# Editing a minibinder against an ADF-H domain-containing protein

The target is an ADF-H domain-containing protein from Neoptera, or possibly one domain of it.

Target sequence: MTSNNMCDIKDDVKDALKEFRFRKNPKNAALLLKVDREKQKICVDELIENVQIEELQDIIPEHEPRYIIYTYKMEHSDGRISYPMCFIFYTPSNIQMELQVLYAGMKLVLQREAGLTRVYEVRELEELTEDWLKEKLSR

Starting binder: NSERSEVEKYIRLAEILIRAARLARDRDGEDFDADIEEFERLLKELRENGDEETLQKAREAIQKFVRKLMRFNQ

Computed backbone of the complex, before any changes:
Amino acid sequence: MTSNNMCDIKDDVKDALKEFRFRKNPKNAALLLKVDREKQKICVDELIENVQIEELQDIIPEHEPRYIIYTYKMEHSDGRISYPMCFIFYTPSNIQMELQVLYAGMKLVLQREAGLTRVYEVRELEELTEDWLKEKLSR
Amino acid sequence: NSERSEVEKYIRLAEILIRAARLARDRDGEDFDADIEEFERLLKELRENGDEETLQKAREAIQKFVRKLMRFNQ
Repeated sequence: MTSNNMCDIKDDVKDALKEFRFRKNPKNAALLLKVDREKQKICVDELIENVQIEELQDIIPEHEPRYIIYTYKMEHSDGRISYPMCFIFYTPSNIQMELQVLYAGMKLVLQREAGLTRVYEVRELEELTEDWLKEKLSR
Repeated sequence: NSERSEVEKYIRLAEILIRAARLARDRDGEDFDADIEEFERLLKELRENGDEETLQKAREAIQKFVRKLMRFNQ
């Protein structure tokens, strides 16, 4: 067994991603992930069920980056309901270089592990609104 | 001793960025080979001689590369 097969994404994070992705009864929900600065590893911050995207503005610390995996309960004009899942990177503008590097450098690894192609970035928590998300999803 | 701690920090940051660059190259086929080579040389310099000149060089290269990597992911 070679050491080169070690993954930066720990098994508990992989399990959380899998459980979040394959929930049987999806609703508006967020999986928050962060980087532990001392260990330089991604860890689960919080799983929040039944949360509107605007509520994240009060939950996420304003000066700390986060990876956000958000499931949006989308009601279509024809009455269909779908649950698009998005990877949102909150990256505040004025943070230490170490934080910038850690989050930028680990984003692709996490994005790949999550298997998500809807990837969005925001610099301010105030951008996290339903109108913003609908606009991003329409593109 | 504080220089050694700072050198170890930049080594770890450079290693993270090299890994990110390899993933970006494999996914999108962009030319990151020169950047990876630059950081591999910086890692060797940091491990051998972590003076302030080498630390400043590493800091500048890291900042430049973070900006390149972020634009590539958008």

All structures and binding outcomes here are computed predictions, with nothing measured at the bench.

## 1. Leucine in place of Arg12, tryptophan in place of Asn73

Arg12, on the binder's first helix, hydrogen-bonds to target Gln40 and rests against it, while Asn73, in the binder's tail, only grazes target Lys107. Probably, these edits leave the binder holding the target less tightly. The model cannot place this variant with confidence. Losing the hydrogen bond or adding bulk to the tail could be responsible.

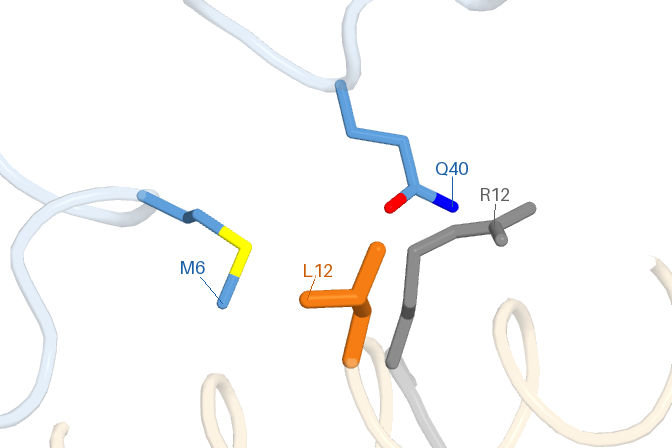
Leucine in place of Arg12 near target Met6 and Gln40, with the old side chain gray, the new one orange and target residues blue. Each close-up shows one of several predicted models, with close polar atoms joined by dashes; the text counts only contacts that most of the models share.

## 2. Tryptophan in place of Leu17

Binder Leu17, on helix 1, sits against target Val101. With tryptophan there, binding drops, per the model. No reliable bound structure emerges, but a plausible reading is that the large indole ring does not fit where leucine meets valine.

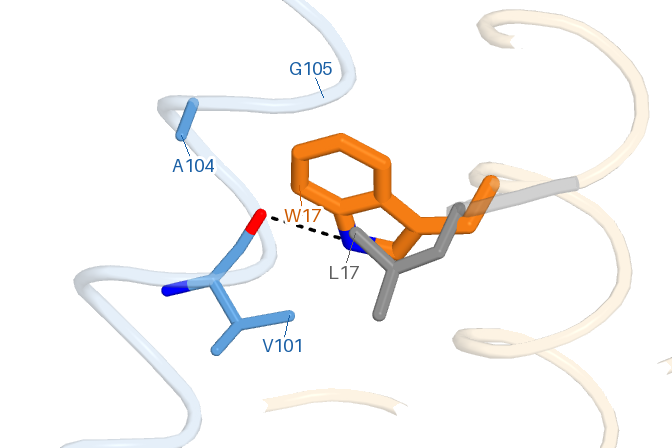
Tryptophan in place of Leu17, with target Val101, Ala104 and Gly105.

## 3. Tyrosine in place of Ile62, arginine in place of Asn73

Binder Ile62, on helix 3, lightly brushes target Met97 and Val101, as binder Asn73 does target Lys107. This pair registers as a large predicted regression from the best design so far, still the starting one. Its placement is uncertain. Tyrosine may crowd the helices, or arginine may be repelled by target Lys107, and the two effects cannot be separated.

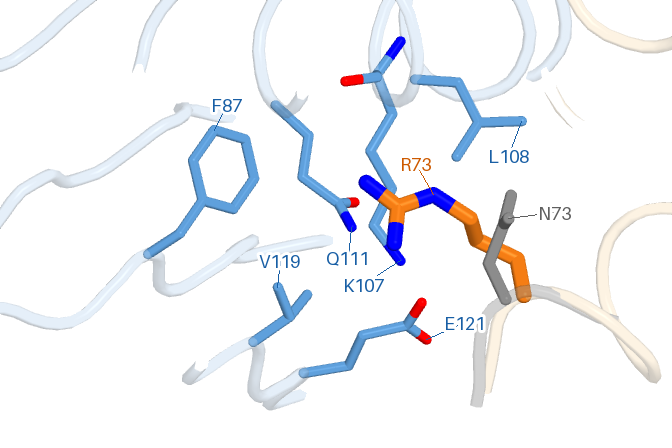
Arginine in place of Asn73, laid onto the earlier design's pose, with target residues including Lys107, Gln111 and Glu121.

## 4. Phenylalanine in place of Gln63, tyrosine in place of Leu69

On binder helix 3, Gln63 leans on target Met97, and Leu69 just reaches target Ala104 and Gly105. This variant is one to drop, since it is expected to bind far worse. There is no trustworthy pose to inspect. Alanine and glycine let a partner helix come close, so a ring at binder position 69 may lack room, though either edit could be at fault.

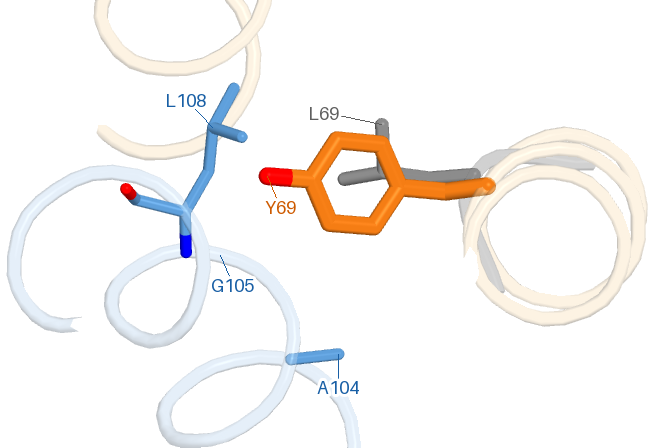
Tyrosine in place of Leu69, with target Ala104, Gly105 and Leu108.

## 5. Phenylalanine in place of Leu17

Binder Leu17, the neighbor of target Val101, now gets a smaller ring than tryptophan. In the prediction, this form performs worse than the best design so far. The binding arrangement is again unclear. Both aromatics lose ground, which suggests that shape matters here as well as hydrophobicity.

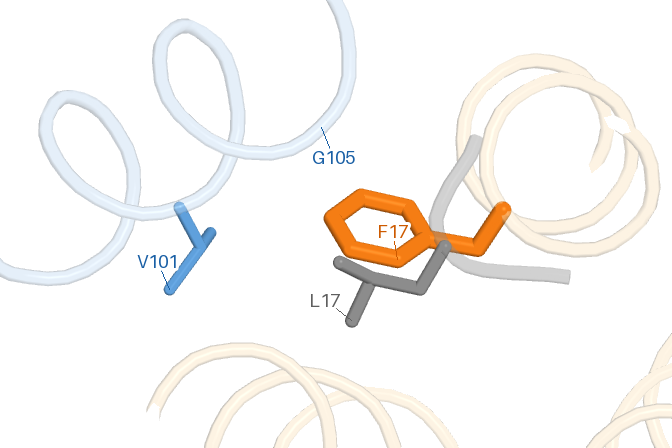
Phenylalanine in place of Leu17, with target Val101 and Gly105.

## 6. Lysine in place of Arg19

Binder Arg19, on helix 1, forms a salt bridge with target Asp8. Lysine is predicted to leave binding about as tight. It gives up the bridge and lies along target Asn5, Met6 and Cys7, so either the bridge is worth little or the new packing compensates. The starting design stays.

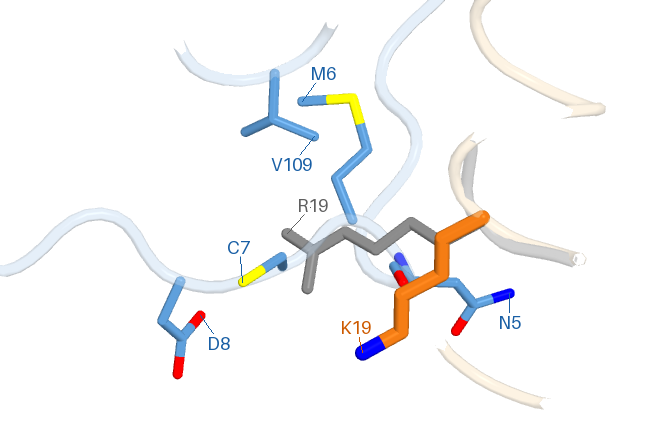
Lysine in place of Arg19, with target Asn5, Met6, Cys7, Asp8 and Val109.

## 7. Arginine in place of Met70, glycine in place of Asn73

Binder Met70, on helix 3, contacts target Phe89 and Ala104, and binder Asn73 skims target Lys107. With both edits in, modelled binding rises, and both carry forward.

Arg70 reaches target Phe89 and Thr91 and forms a salt bridge with target Glu121, though it nears the like charge of target Arg123. The backbones of binder residues 69 and 70 now hydrogen-bond to target Lys107, and binder Arg27 meets target Arg112. Gly73 itself hardly contacts target Gln111 and Val119. The gain may come from the salt bridge, or from flexible glycine letting the backbone settle around the lysine.

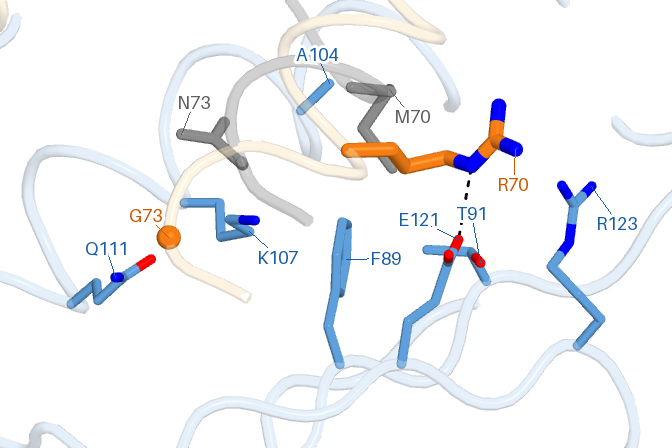
Arginine in place of Met70 and glycine in place of Asn73, with target residues including Phe89, Lys107, Glu121 and Arg123.

## 8. Glutamine in place of Arg19

In the updated design, binder Arg19 rests on target Met6. Glutamine comes out as essentially no predicted change from the best design so far, and is not kept. It touches the same methionine, suggesting that this position does not need a positive charge.

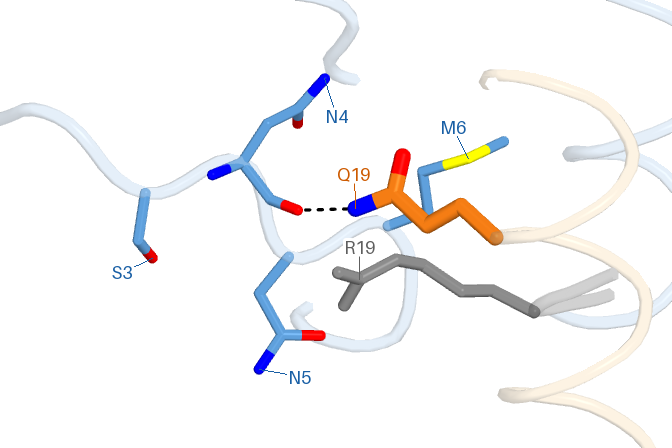
Glutamine in place of Arg19, with target Ser3, Asn4, Asn5 and Met6.

## 9. Asparagine in place of Ala24

Binder Ala24, at the end of helix 1, scarcely reaches target Leu108 and Arg112. The asparagine variant is a keeper, predicted to bind better.

Asn24 lies against target Leu108 and hydrogen-bonds to the backbone of target Gly105. Binder Gly73 gains a backbone hydrogen bond to target Gln111, while binder Arg27 leaves target Arg112 and binder Arg59 eases off target Met97. A slightly longer, polar side chain likely spans a gap that alanine leaves open.

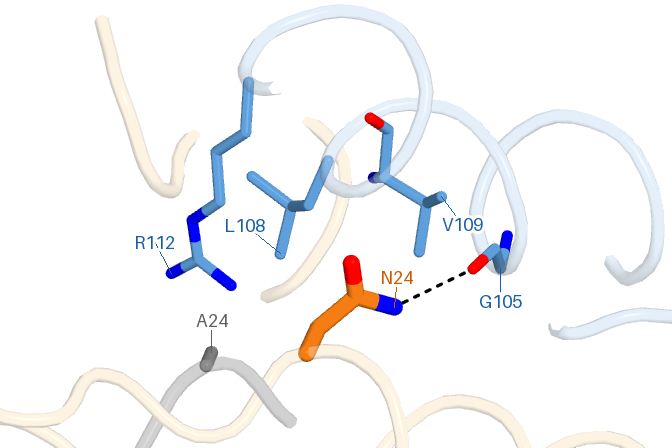
Asparagine in place of Ala24, with target Gly105, Leu108, Val109 and Arg112.

## 10. Leucine in place of Ile62, phenylalanine in place of Leu69

Binder Ile62 now sits on target Met97, and binder Leu69 on target Ala104. These edits are expected to leave the binder holding far less tightly.

Leu62 shifts to target Val101, and Phe69 spreads over target Ala104, Gly105 and Leu108. Helix 1 changes too: binder Leu13 loses target Met97, binder Ile16 loses target Val101, and the salt bridge to target Glu98 passes from binder Arg12 to Lys9. The edits may gain local contact by levering helix 1 out of position.

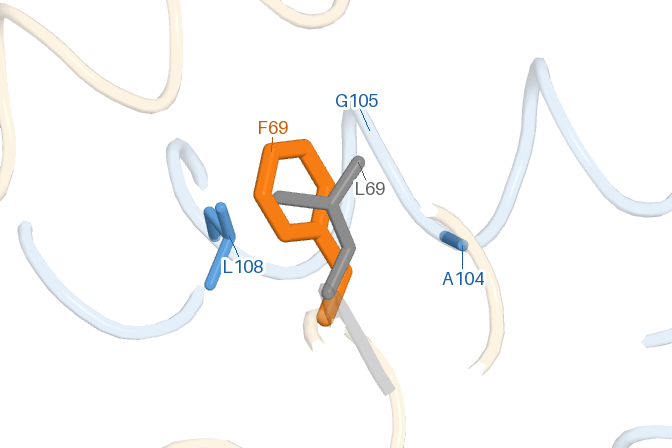
Phenylalanine in place of Leu69, with target Ala104, Gly105 and Leu108.

## 11. Leucine in place of Arg25, arginine in place of Gln74

Binder Arg25, in a loop, is in faint contact with target Arg112, and the binder's terminal Gln74 lies on target Val119. With this pair, binding falls in the model.

Leu25 makes no lasting contact, while Arg74 trades the valine for a salt bridge with target Glu121. An exposed bridge at a mobile chain end may be worth little, or Arg25 may help the binder's own fold.

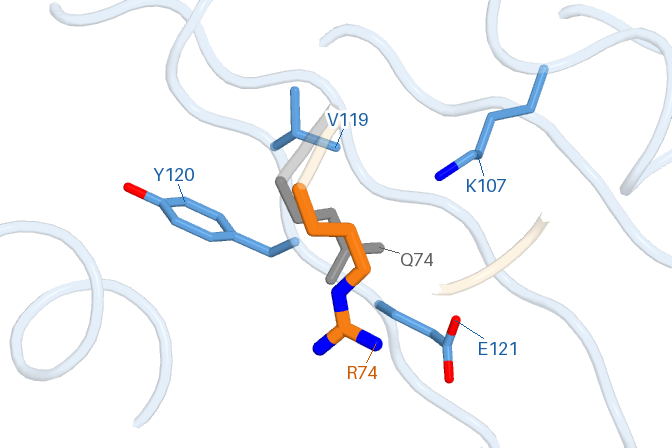
Arginine in place of Gln74, with target Lys107, Val119, Tyr120 and Glu121.

## 12. Tryptophan in place of Phe72

Phe72, in the binder's tail, leans on target Leu108 and hydrogen-bonds through its backbone to target Lys107. The computed verdict on tryptophan is no real change, so phenylalanine stays.

Trp72 keeps the backbone bond but not the leucine contact, and binder Asn24 loses its bond to target Gly105. The bigger ring appears to add nothing useful.

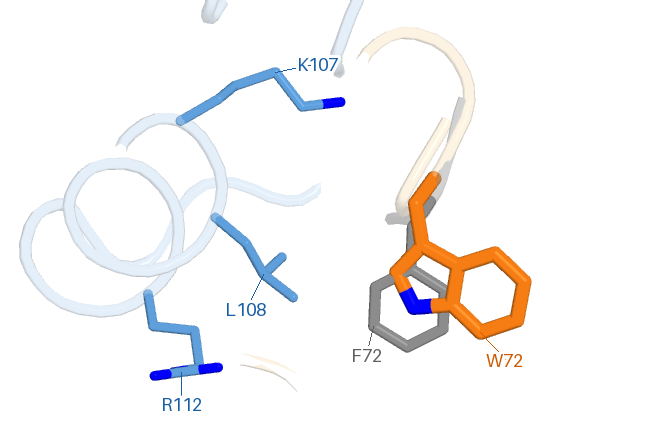
Tryptophan in place of Phe72, with target Lys107, Leu108 and Arg112.

## 13. Tyrosine in place of Phe32, lysine in place of Arg59

Binder Phe32, in a loop, has no consistent target contact, and binder Arg59, on helix 3, only brushes target Met97. This variant is set aside, with weaker predicted binding.

Tyr32 stays off the interface, Lys59 settles on target Met97, and binder Asn24 loses its bond to target Gly105. That bond also disappears in variant 12 at no cost, so the contacts do not clearly explain the result.

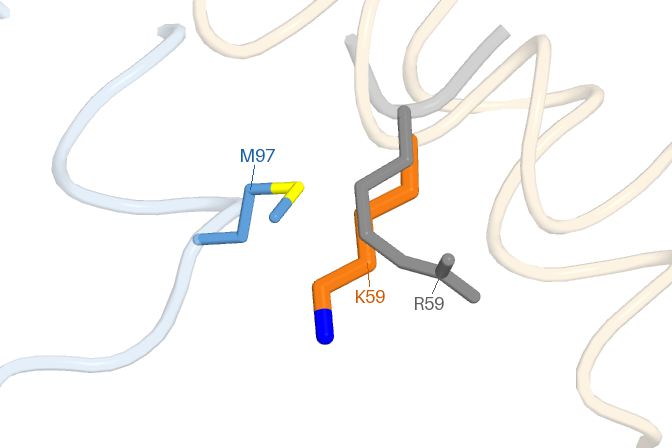
Lysine in place of Arg59, with target Met97.

## 14. Phenylalanine in place of Leu17 in the updated design

Binder Leu17 still meets target Val101, but the design now carries Asn24, Arg70 and Gly73. Here the phenylalanine form is predicted to perform far worse than the best design so far.

Phe17 keeps the valine contact, while neighboring binder Ile16 loses target Leu102. The ring may wedge the helices apart, which would fit variants 2 and 5.

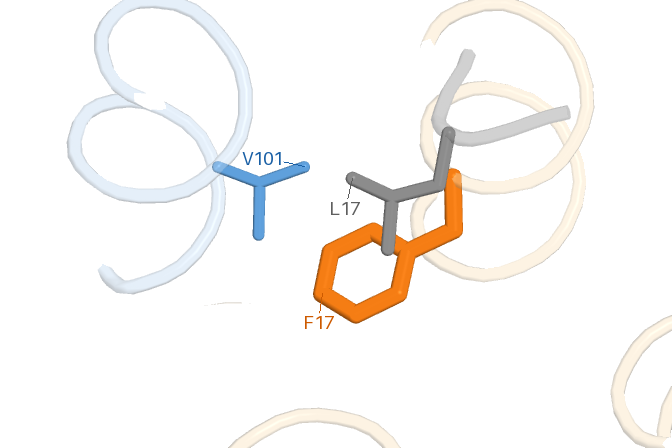
Phenylalanine in place of Leu17, with target Val101.

## 15. Tyrosine in place of Arg19

At this stage binder Arg19 only grazes target Gln40. Tyrosine, by prediction, leaves the binder attached much less tightly.

Tyr19 lies against target Met6 and hydrogen-bonds to its backbone, so the new contacts do not account for the loss. Since lysine and glutamine are tolerated, a rigid ring may suit this edge less well than a flexible chain.

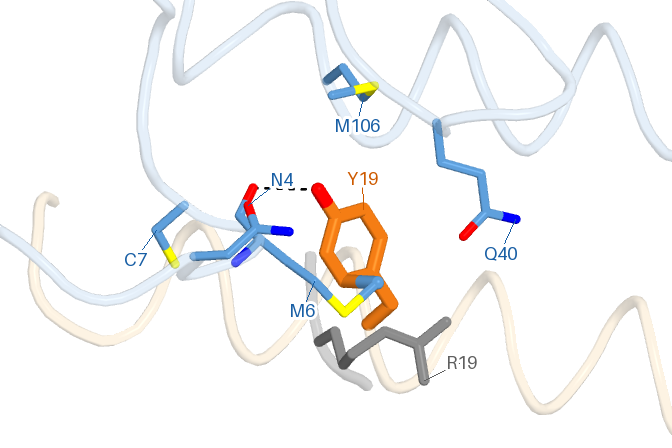
Tyrosine in place of Arg19, with target Asn4, Met6, Cys7, Gln40 and Met106.

## 16. Leucine in place of Phe72

Binder Phe72 has its ring on target Leu108 and its backbone bonded to target Lys107. With leucine there, binding rises, per the model, and the edit carries forward.

Leu72 keeps the backbone bond, and binder Arg27 returns to target Arg112 despite their like charges. Neither clearly explains the gain, though a smaller side chain may let the tail sit more comfortably.

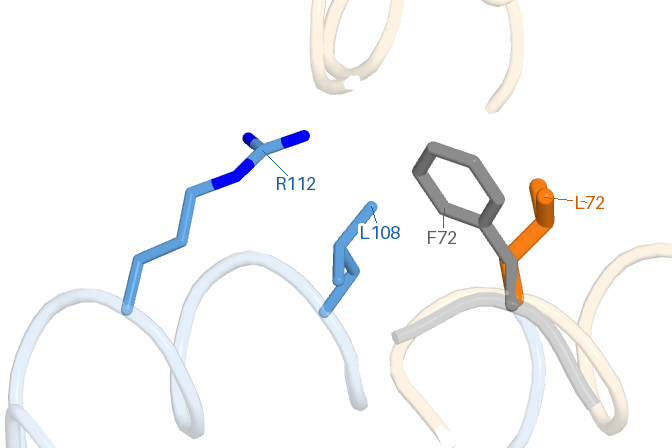
Leucine in place of Phe72, with target Leu108 and Arg112.

## 17. Tyrosine in place of Leu13, valine in place of Arg70

Binder Leu13, on helix 1, covers target Met97, Glu98 and Val101. Binder Arg70 pairs with target Glu121, sits near target Arg123 and bonds through its backbone to target Lys107. The result is a predicted improvement on the best design so far, and both edits are kept.

Tyr13 covers the same residues. Val70 keeps the backbone bond and nestles against target Phe89, Ala104 and Glu121. Binder Val66 gains target Gln100 and Ala104, and binder Asn24 bonds to target Arg112, while binder Ile16 and Arg19 give up some contacts. Compact packing without charge repulsion may outweigh the salt bridge, but the tyrosine could equally contribute.

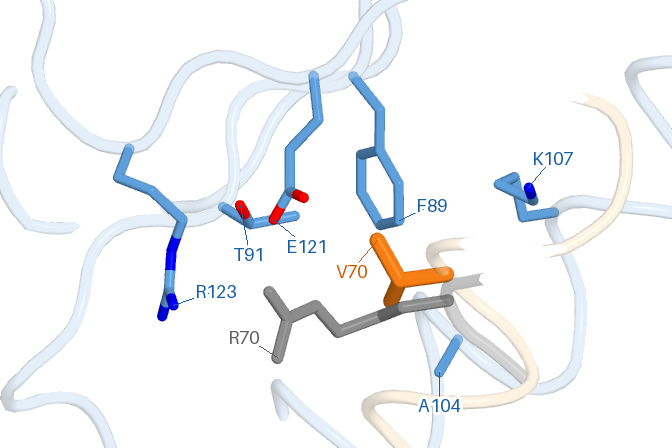
Valine in place of Arg70, with target residues including Phe89, Ala104, Glu121 and Arg123.

## 18. Arginine in place of Ser5

Binder Ser5, early in helix 1, makes no persistent contact with the target. The arginine variant brings no predicted gain or loss and is not kept. Arg5 finds no partner either, probably because it is too far from the interface.

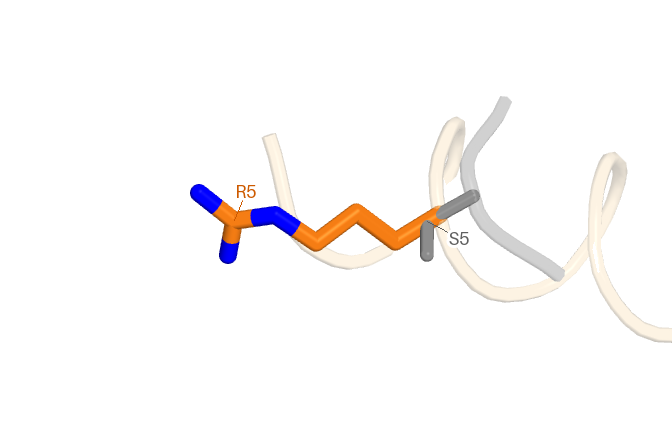
Arginine in place of Ser5, with no target residue close enough to draw.

## The final design and what this target wants

The best design overall is variant 17, predicted to bind far better than the start. Its changed residues are Tyr13, Asn24, Val70, Leu72 and Gly73, and its interface is modelled with confidence.

Final binder: NSERSEVEKYIRYAEILIRAARLNRDRDGEDFDADIEEFERLLKELRENGDEETLQKAREAIQKFVRKLVRLGQ

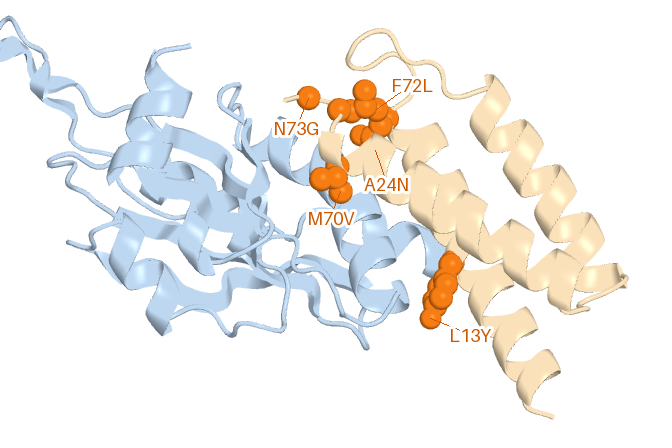
The whole final complex, with the target pale blue, the binder pale orange and side chains that differ from the start as orange spheres.

The predictions favor a close, mostly hydrophobic fit along the target helix from Met97 to Arg112. Binder Tyr10, Tyr13, Arg59, Ile62 and Gln63 surround target Met97, and binder Tyr13, Ile16, Leu17 and Val66 enclose target Val101. Small or aliphatic side chains at binder positions 20, 69 and 70 suit the patch around target Ala104 and Gly105. Tyr13 and Val70 are supported only as a pair.

Further along, the predictions favor a short polar asparagine at binder position 24, facing target Leu108 and Arg112, and backbone hydrogen bonds from the binder's C-terminal end to target Lys107 and Gln111. Leucine does better than either aromatic tried at position 72. Glycine at 73 seems to suit this tail, though it is never tested alone.

The clearest things to avoid are aromatic rings at binder position 17 and tyrosine at 19, where flexible polar side chains are tolerated. Rings at 69 are also suspect, although both come with a second edit. Salt bridges are an unreliable guide, since predicted binding can fall when one is added and rise when one is removed.